How can a small helical protein grip a surface where long, charged arginines lie among leucine, methionine and tryptophan? Burying the nonpolar groups releases water, but any charge buried with them needs a partner. That is the problem posed by the target here, an Hsp20/alpha crystallin family protein from Thiohalomonas denitrificans, whose site combines helix, strands and loop. Every structure and every effect on binding below is a computed judgment from a model of the interface, not a measurement.

Target sequence: MARHKEQFWLTRRMRVSAERRIQPLRWRPPTDIYRTGYGWMVKFELAGVEEEAVQVLLQGHWLRLSGSRVDLECSKGAEPHTLEITYSHFERTVELPIEAEGARLETEYRCGMFLVHIIEEGTTS

Starting binder, a 92-residue minibinder with three helices: HKNLTEEEVKDLIADYANEMTDYFEEAMETDDKKEKKEALEKALEAGKELKELLELFKDMKPEKQADRDSADNLMFDALVMMDIIIEELKKL

Computed backbone of the complex, before any changes:
């Protein structure tokens, strides 16, 4: 049952992407990719995101990070004047230069930066 | 075709993504093992073509960030769907 729901969402995602529709209301975390002695390190700018709310998936050459950033409560009676900060769901898929399938993932969140360590088996510094 | 434009490649990508999805949905809607296998095999073949086109598109270094993001998103989803197809074929 859960698998059937995931397959339904996957087909919907494929069709939306195929139609080249604009994806509204998603923010796009800036991302850096580093080659390291153990493999790769990918750094995402995710200030204001709860670490536990971040999902990390690795598929072939691609790493997908997703989650949500919940807006802080405003003072009672505050009215919007100028709004630039993006909230709600985010999803960022990045291509790694070399396949990392089978690698082990370790994550850390520090100072608003979410780091994904991709550790290749048998790789030495 | 080595002279395809970015827009022509995007159109082909859309065609194969829809074909892959059509056959995948057909496979998931039937209980007949022969029909399911045939649909899964066609979905897998369309997925392989889609993957190649997405690689070609990325090699063209499209200028628009939205196009690059969409290609990465579609590649990820296509690879996930291919893994599901392969696992379903093993059950048959």
């Amino acid at each position: 049952m859960a698998r059937h729901k995931e397959q339904f969402w996957l087909t919907r995602r494929m069709r939306v992407s195929a139609e080249r529709r604009i994806q509204p209301l998603r923010w796009r975390p800036p991302t850096d990719i580093y080659r390291t002695g153990y493999g790769w390190m990918v750094k995402f700018e995710l200030a204001g995101v709860e670490e536990e709310a971040v999902q990390v998936l690795l598929q072939g050459h691609w790493l997908r990070l997703s989650g949500s950033r919940v807006d802080l409560e405003c003072s009672k009676g505050a009215e919007p004047h100028t709004l630039e900060i993006t909230y709600s769901h985010f999803e960022r898929t990045v291509e790694l230069p070399i396949e990392a399938e089978g690698a082990r993932l370790e994550t850390e969140y520090r100072c608003g930066m979410f780091l994904v360590h991709i550790i290749e088996e048998g790789t030495t510094s | 075709h080595k002279n395809l434009t970015e827009e022509e490649v995007k159109d082909l990508i859309a065609d194969y993504a829809n074909e892959m999805t059509d056959y995948f949905e057909e496979a998931m809607e039937t209980d007949d093992k022969k029909e399911k296998k045939e649909a899964l095999e066609k979905a897998l073949e369309a997925g392989k073509e889609l993957k190649e086109l997405l690689e070609l598109f990325k090699d063209m270094k499209p200028e628009k960030q939205a196009d690059r993001d969409s290609a990465d998103n579609l590649m990820f989803d296509a690879l996930v769907m291919m893994d599901i197809i392969i696992e379903e074929l093993k059950k048959l």

## Round 1: F76T

The binder's Phe76, on helix 3, rests against the target's strands at Leu57, Gln59, Trp62, Arg64 and Thr93. Through F76T, predicted affinity for the target falls sharply.

The model cannot place the variant with confidence. Threonine is probably too small to cover the surface that the ring spans. The starting design remains the running best.

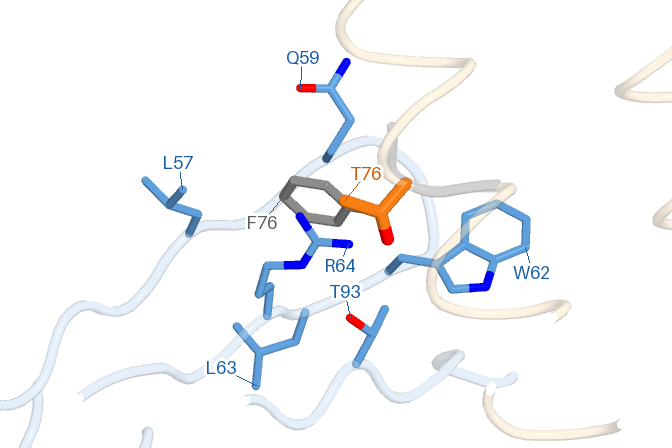
F76T, laid onto the earlier pose near the target's Gln59, Trp62 and Arg64, with the old side chain gray, the new one orange and target residues blue. Dashes in these pictures mark polar contacts in a single prediction; the text follows the consensus of the predictions, so the two can differ.

## Round 2: E25F/Q65M/F76I

On the binder, Glu25 of helix 1 touches the target's Thr11 and pairs with Arg15, Gln65 of helix 3 hydrogen-bonds to Arg28, and Phe76 covers the strands. So, the E25F/Q65M/F76I variant versus the running best: the variant is predicted to bind far more weakly.

Again no reliable pose emerges, and the variant is dropped. Isoleucine may be no substitute for a flat ring, but two arginines also lose polar partners, so the blame cannot be assigned.

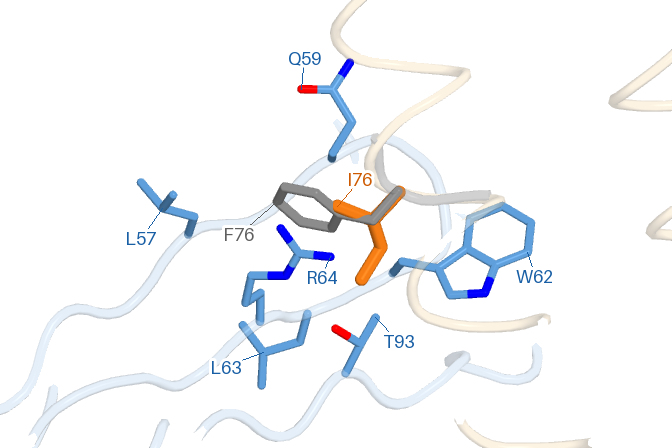
F76I, laid onto the earlier pose beside the target's Leu57, Trp62 and Arg64.

## Round 3: E7I/M81L

The binder's Glu7 forms a salt bridge with the target's Arg20, while Met81 nestles against the target's helix at Leu10, Thr11 and Met14. With E7I/M81L, the running best is expected to remain the better binder.

Leu81 keeps methionine's partners, but Ile7 makes no lasting contact, and the binder's Asp11 also lets go of Arg20. Lost charge pairing is a plausible cause, although leucine's branched shape could contribute. Neither mutation is kept.

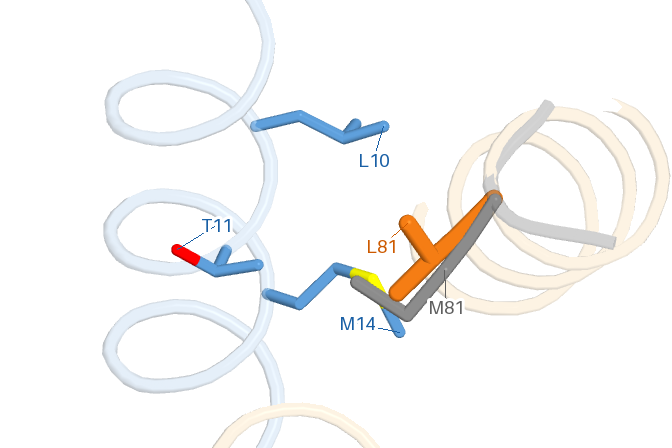
M81L against the target's Leu10, Thr11 and Met14.

## Round 4: K58R/S70G

Lys58, on the binder's helix 2, pairs with the target's Glu95; Ser70, on helix 3, has no steady partner. The outcome of K58R/S70G is a large predicted gain in binding.

Arg58 keeps the salt bridge and also leans on the target's Trp62, as suits a flat guanidinium group. Gly70 grazes the target's Ile22 and Pro24. The binder's Lys10 and Phe57 now reach Ile22, and its Glu7 and Asp11 trade Arg20 for Arg21. Removing the serine side chain may let this target loop settle closer, though neither mutation is tested alone. Both enter the running best.

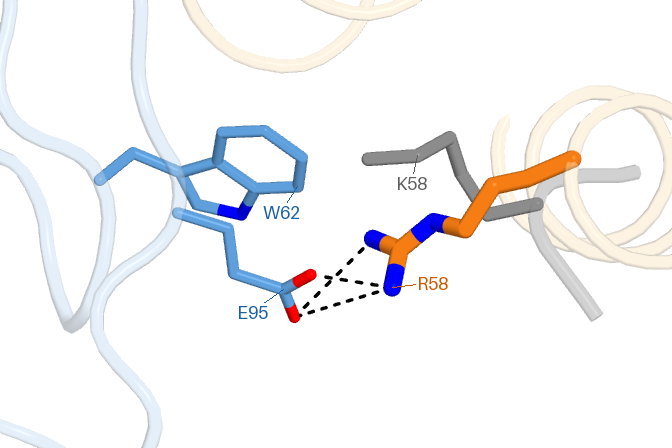
K58R beside the target's Trp62 and Glu95.

## Round 5: E7M/E25Y/D67A

Three binder acids are replaced: Glu7, paired with the target's Arg21; Glu25, touching Thr11 and paired with Arg15; and Asp67, hydrogen-bonded to Gln23. If E7M/E25Y/D67A is introduced, the computed verdict for binding is severe impairment.

Met7 finds no partner, Tyr25 only brushes Arg15, and Ala67 only brushes Ile22. Stripping several carboxylates from an arginine-rich interface probably costs more than the new side chains return. The variant is set aside.

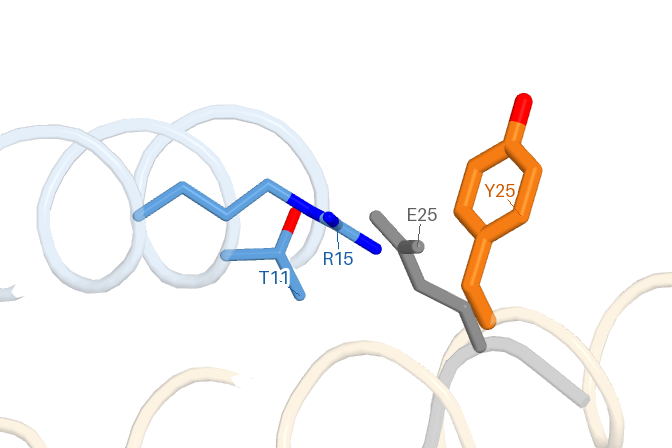
E25Y near the target's Thr11 and Arg15.

## Round 6: K91W

Lys91, at the end of the binder's helix 3, lies near a like charge, the target's Arg3. Modified through K91W, the binder suffers a steep drop in predicted affinity.

It adopts a different pose, in which Trp91 has no steady target contact. Relieving repulsion might have been expected to help, and the contacts do not explain the shift. Lys91 stays.

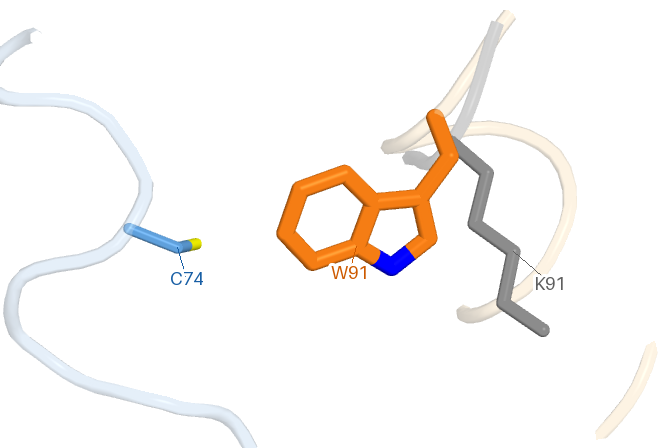
K91W near the target's Cys74, with the old binder laid onto the new pose.

## Round 7: D69M

The binder's Asp69, on helix 3, lies against the target's Arg28 and forms a salt bridge with it. Set against the running best, the D69M variant is modelled as binding much more weakly.

No trustworthy pose remains. Methionine could touch an arginine's aliphatic stem but cannot balance its charge, which suggests that the carboxylate is what matters. Asp69 is retained.

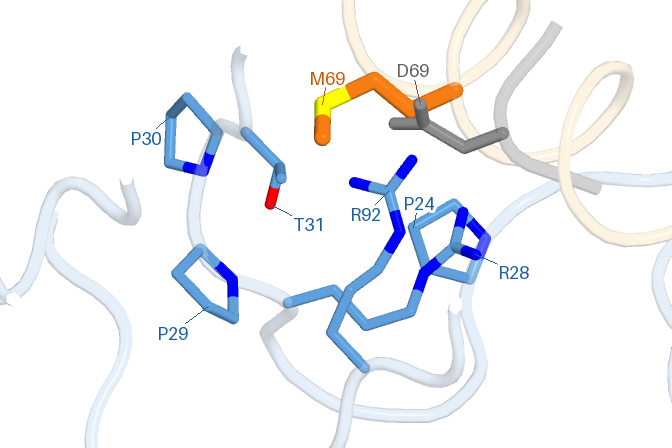
D69M near the target's Pro24, Arg28 and Arg92.

## Round 8: L79M/V80A

On helix 3, the binder's Leu79 touches the target's Gln59 and Trp62, and Val80 sits between Leu10 and Gln59. If L79M/V80A goes ahead, the running best is predicted to be the stronger binder.

Met79 keeps both partners, but Ala80 reaches only Leu10, and the binder's Asp77 and Met81 lose the target's Met14. Alanine may underfill the junction of target helix and strand, though its effect is not isolated. The pair is discarded.

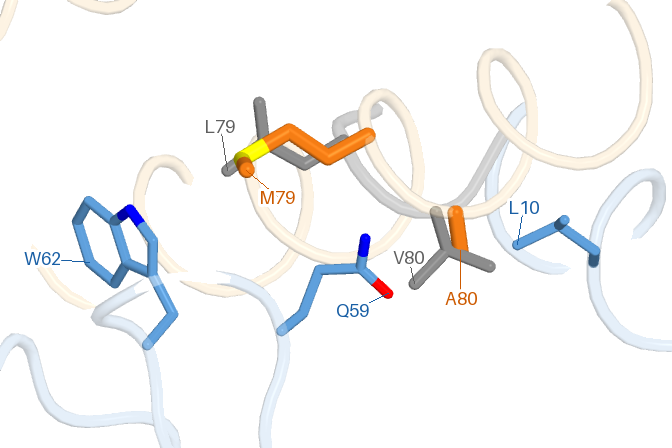
L79M/V80A with the target's Leu10, Gln59 and Trp62.

## Round 9: A17T/M28Q

Both positions lie on the binder's helix 1, where Ala17 grazes the target's Met14 and Ala18, and Met28 grazes Gln7. A17T/M28Q brings a large predicted loss of binding.

The model finds no convincing pose, which such light contacts hardly explain. Branched threonine might crowd the interface or strain the helix, or glutamine might weaken the binder's own packing. Neither carries forward.

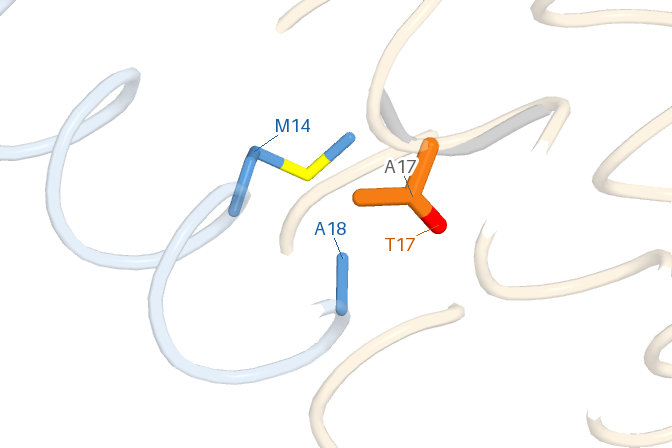
A17T, laid onto the earlier pose next to the target's Met14 and Ala18.

## Round 10: N73S

The binder's Asn73, on helix 3, touches the target's Glu91 and hydrogen-bonds to Thr93, with a backbone hydrogen bond to Arg64. For N73S, the computed verdict is improved binding.

Ser73 keeps that backbone bond and gives up Thr93, but now hydrogen-bonds to Arg13, Arg64 and Glu91. A compact hydroxyl, able both to donate and accept, seems to fit this charged cluster better than an amide. N73S joins the running best.

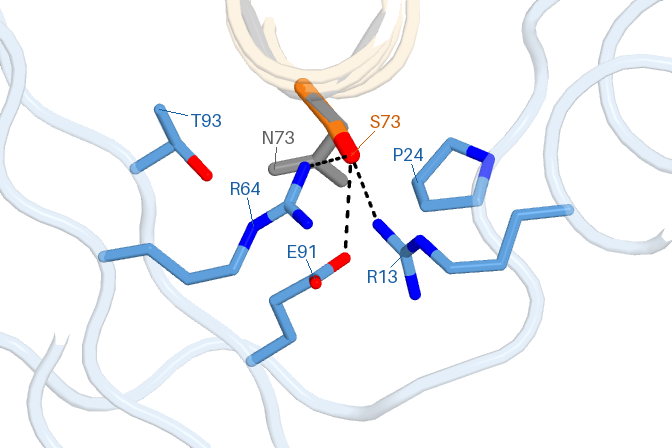
N73S among the target's Arg13, Arg64, Glu91 and Thr93.

## Round 11: K10E/A17G/T21S

Along the binder's helix 1, Lys10 lies against the target's Ile22 and like-charged Arg21, Ala17 grazes Met14 and Ala18, and Thr21 touches Thr11 and Arg15. Through K10E/A17G/T21S, expected affinity falls heavily.

Glu10 touches Arg21 without forming a salt bridge and loses Ile22, while the binder's Glu7 releases Arg21. Gly17 loses Met14, and Ser21 loses Thr11. Thinner packing and a helix loosened by glycine may outweigh any benefit of reversing the charge. All three are dropped.

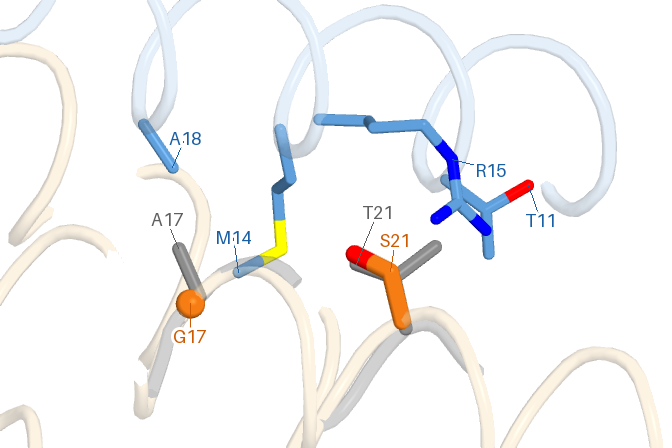
T21S and A17G facing the target's Thr11, Met14, Arg15 and Ala18.

## Round 12: I13S/R58K/D77F

The binder's Ile13 brushes the target's Ile22, and Arg58 pairs with Glu95. Asp77, on helix 3, touches Leu10 and Met14 and forms salt bridges to Arg13 and Arg64. Compared with the running best, I13S/R58K/D77F is predicted to bind far less tightly.

The complex can no longer be modelled confidently. Forcing an uncharged ring between two arginines is the likeliest culprit, but the other mutations may share the cost. The running best is unchanged.

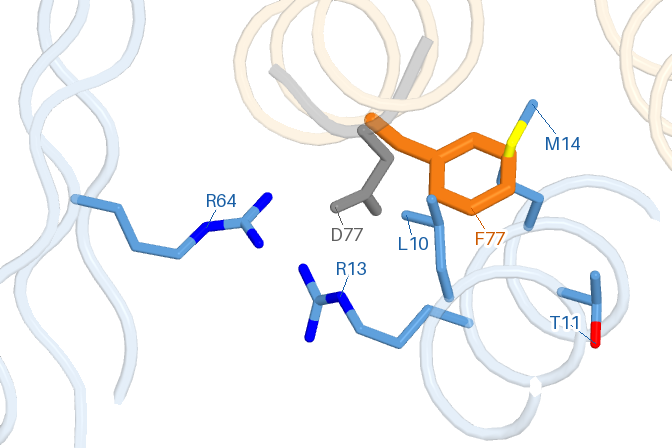
D77F, laid onto the earlier pose by the target's Arg13, Met14 and Arg64.

## Round 13: N3G/K10V/V80T

The binder's Asn3, in a loop, has no steady target contact; Lys10 meets the target's Arg21 and Ile22; Val80 meets Leu10 and Gln59. With N3G/K10V/V80T, the running best is predicted to be outperformed.

Gly3 remains free of the target. Val10 holds both loop residues without lysine's repulsion, whereas Glu10 lost Ile22. Thr80 keeps valine's shape against Leu10 and adds a hydrogen bond to Gln59, the partner Ala80 lost. The binder's Phe76 also gains Leu58, although Glu7 loses its salt bridge. The credit cannot be divided, and all three mutations carry forward.

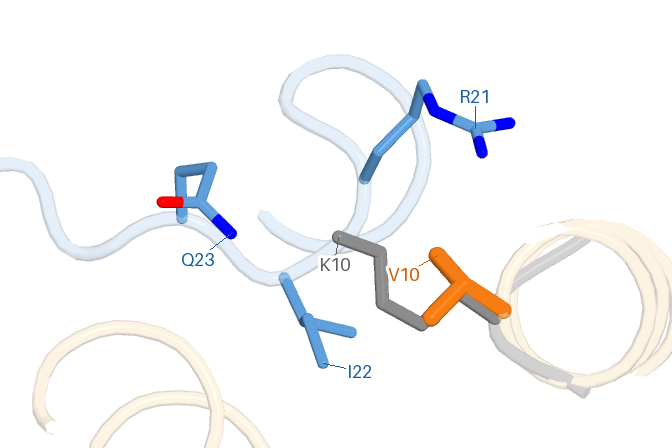
K10V beside the target's Arg21, Ile22 and Gln23.

## Round 14: D11Q

Asp11, on the binder's helix 1, forms a salt bridge with the target's Arg21. The predicted outcome of D11Q is a major loss of binding.

Gln11 makes no lasting contact. With the Glu7 bridge already gone, Asp11 probably supplies the charge that holds Arg21, something a neutral amide cannot do. Asp11 stays.

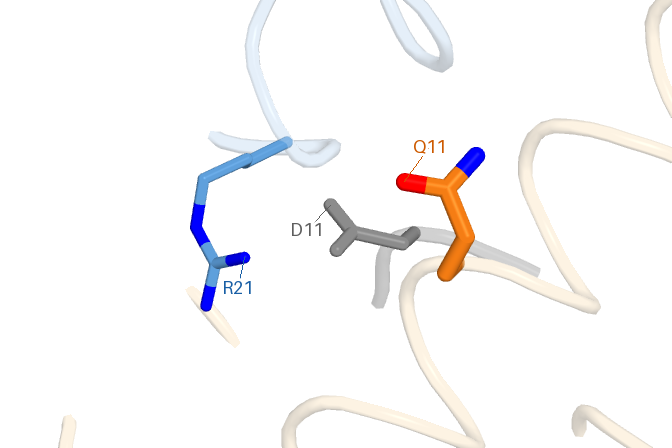
D11Q near the target's Arg21.

## Round 15: K2S/A66S

The binder's Lys2 sits in a loop with no steady partner, and Ala66, on helix 3, touches the target's Pro24. If K2S/A66S is introduced, the computed verdict is essentially no change in binding.

Ser2 likewise has no partner, while Ser66 exchanges Pro24 for a hydrogen bond to Gln23. This looks like an even trade, and the running best stands.

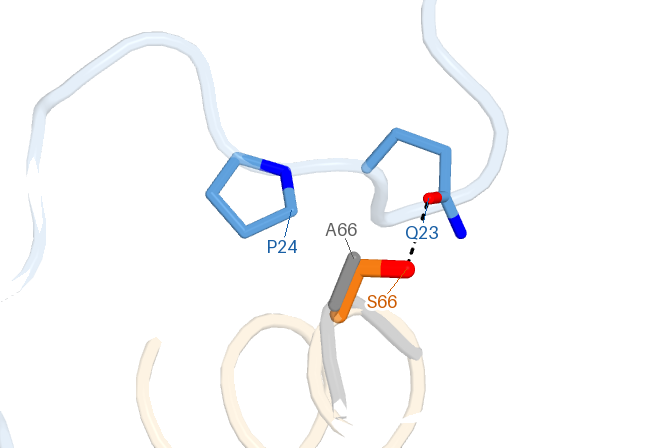
A66S beside the target's Gln23 and Pro24.

## Round 16: F24L/L74E/L79F

The binder's Phe24, on helix 1, rests on the target's Gln7 and Thr11; on helix 3, Leu74 touches Met14 and Leu79 touches Gln59. Through F24L/L74E/L79F, modelled affinity drops sharply.

Leu24 hardly reaches its partners. Glu74 leaves Met14, hydrogen-bonds to Ser17 and touches Ile22, while Phe79 adds Trp62. The new contacts may not repay the loss of the ring at 24 and the placing of a charge in nonpolar surroundings. The variant is not kept.

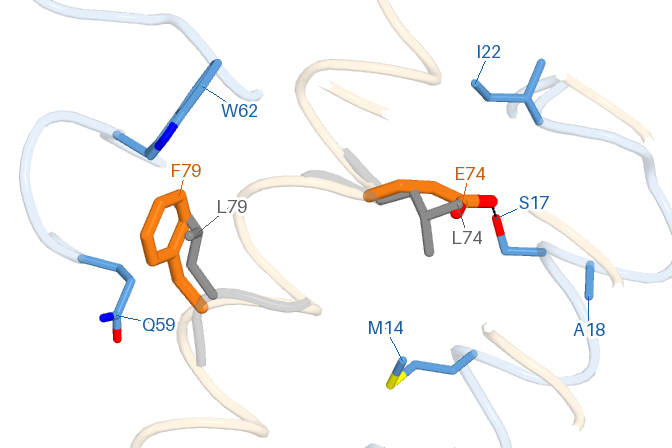
L74E and L79F with the target's Met14, Ser17, Ile22, Gln59 and Trp62.

## What the target wants

The best design overall comes from round 13 and carries N3G/K10V/K58R/S70G/N73S/V80T. Its interface is modelled with confidence, and it is predicted to bind far better than the starting design.

Final binder: HKGLTEEEVVDLIADYANEMTDYFEEAMETDDKKEKKEALEKALEAGKELKELLELFRDMKPEKQADRDGADSLMFDALTMMDIIIEELKKL

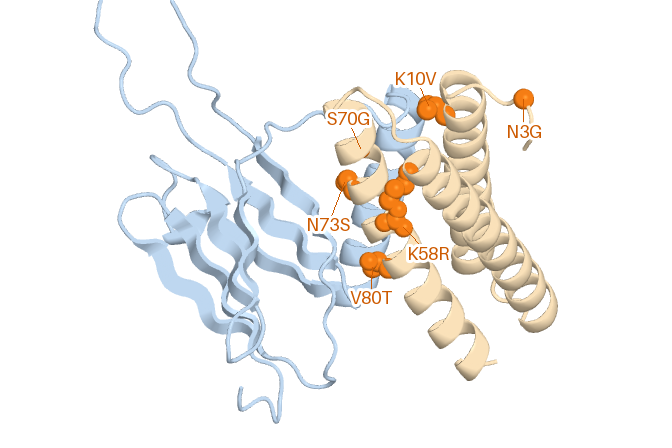
The whole final complex, with the target pale blue, the binder pale orange and side chains that differ from the start as orange spheres.

The predictions favor a binder whose helix 3 lays a large ring, Phe76, across the target's strands, with a small hydroxyl at 73 for the cluster of Arg13, Arg64 and Glu91. They also favor acids opposite the target's arginines: Asp11 for Arg21 and Asp69 for Arg28. Single mutations support each of these choices.

The evidence is less direct for keeping the binder's Asp77 between the target's Arg13 and Arg64, Glu25 opposite Arg15, and nonpolar Phe24, Leu74 and Met81 against the target's helix. The same caution applies to Arg58 opposite Glu95, Thr80 between Leu10 and Gln59, and Val10 and Gly70 beside the target's loop, all of which arrive in combinations.

The modelled results argue against neutralizing the anchoring acids, shrinking Phe76, thinning the packing along helix 1, or placing tryptophan at 91. Added hydrophobic bulk is not enough: the predictions favor side chains that fit closely while leaving the target's charges paired.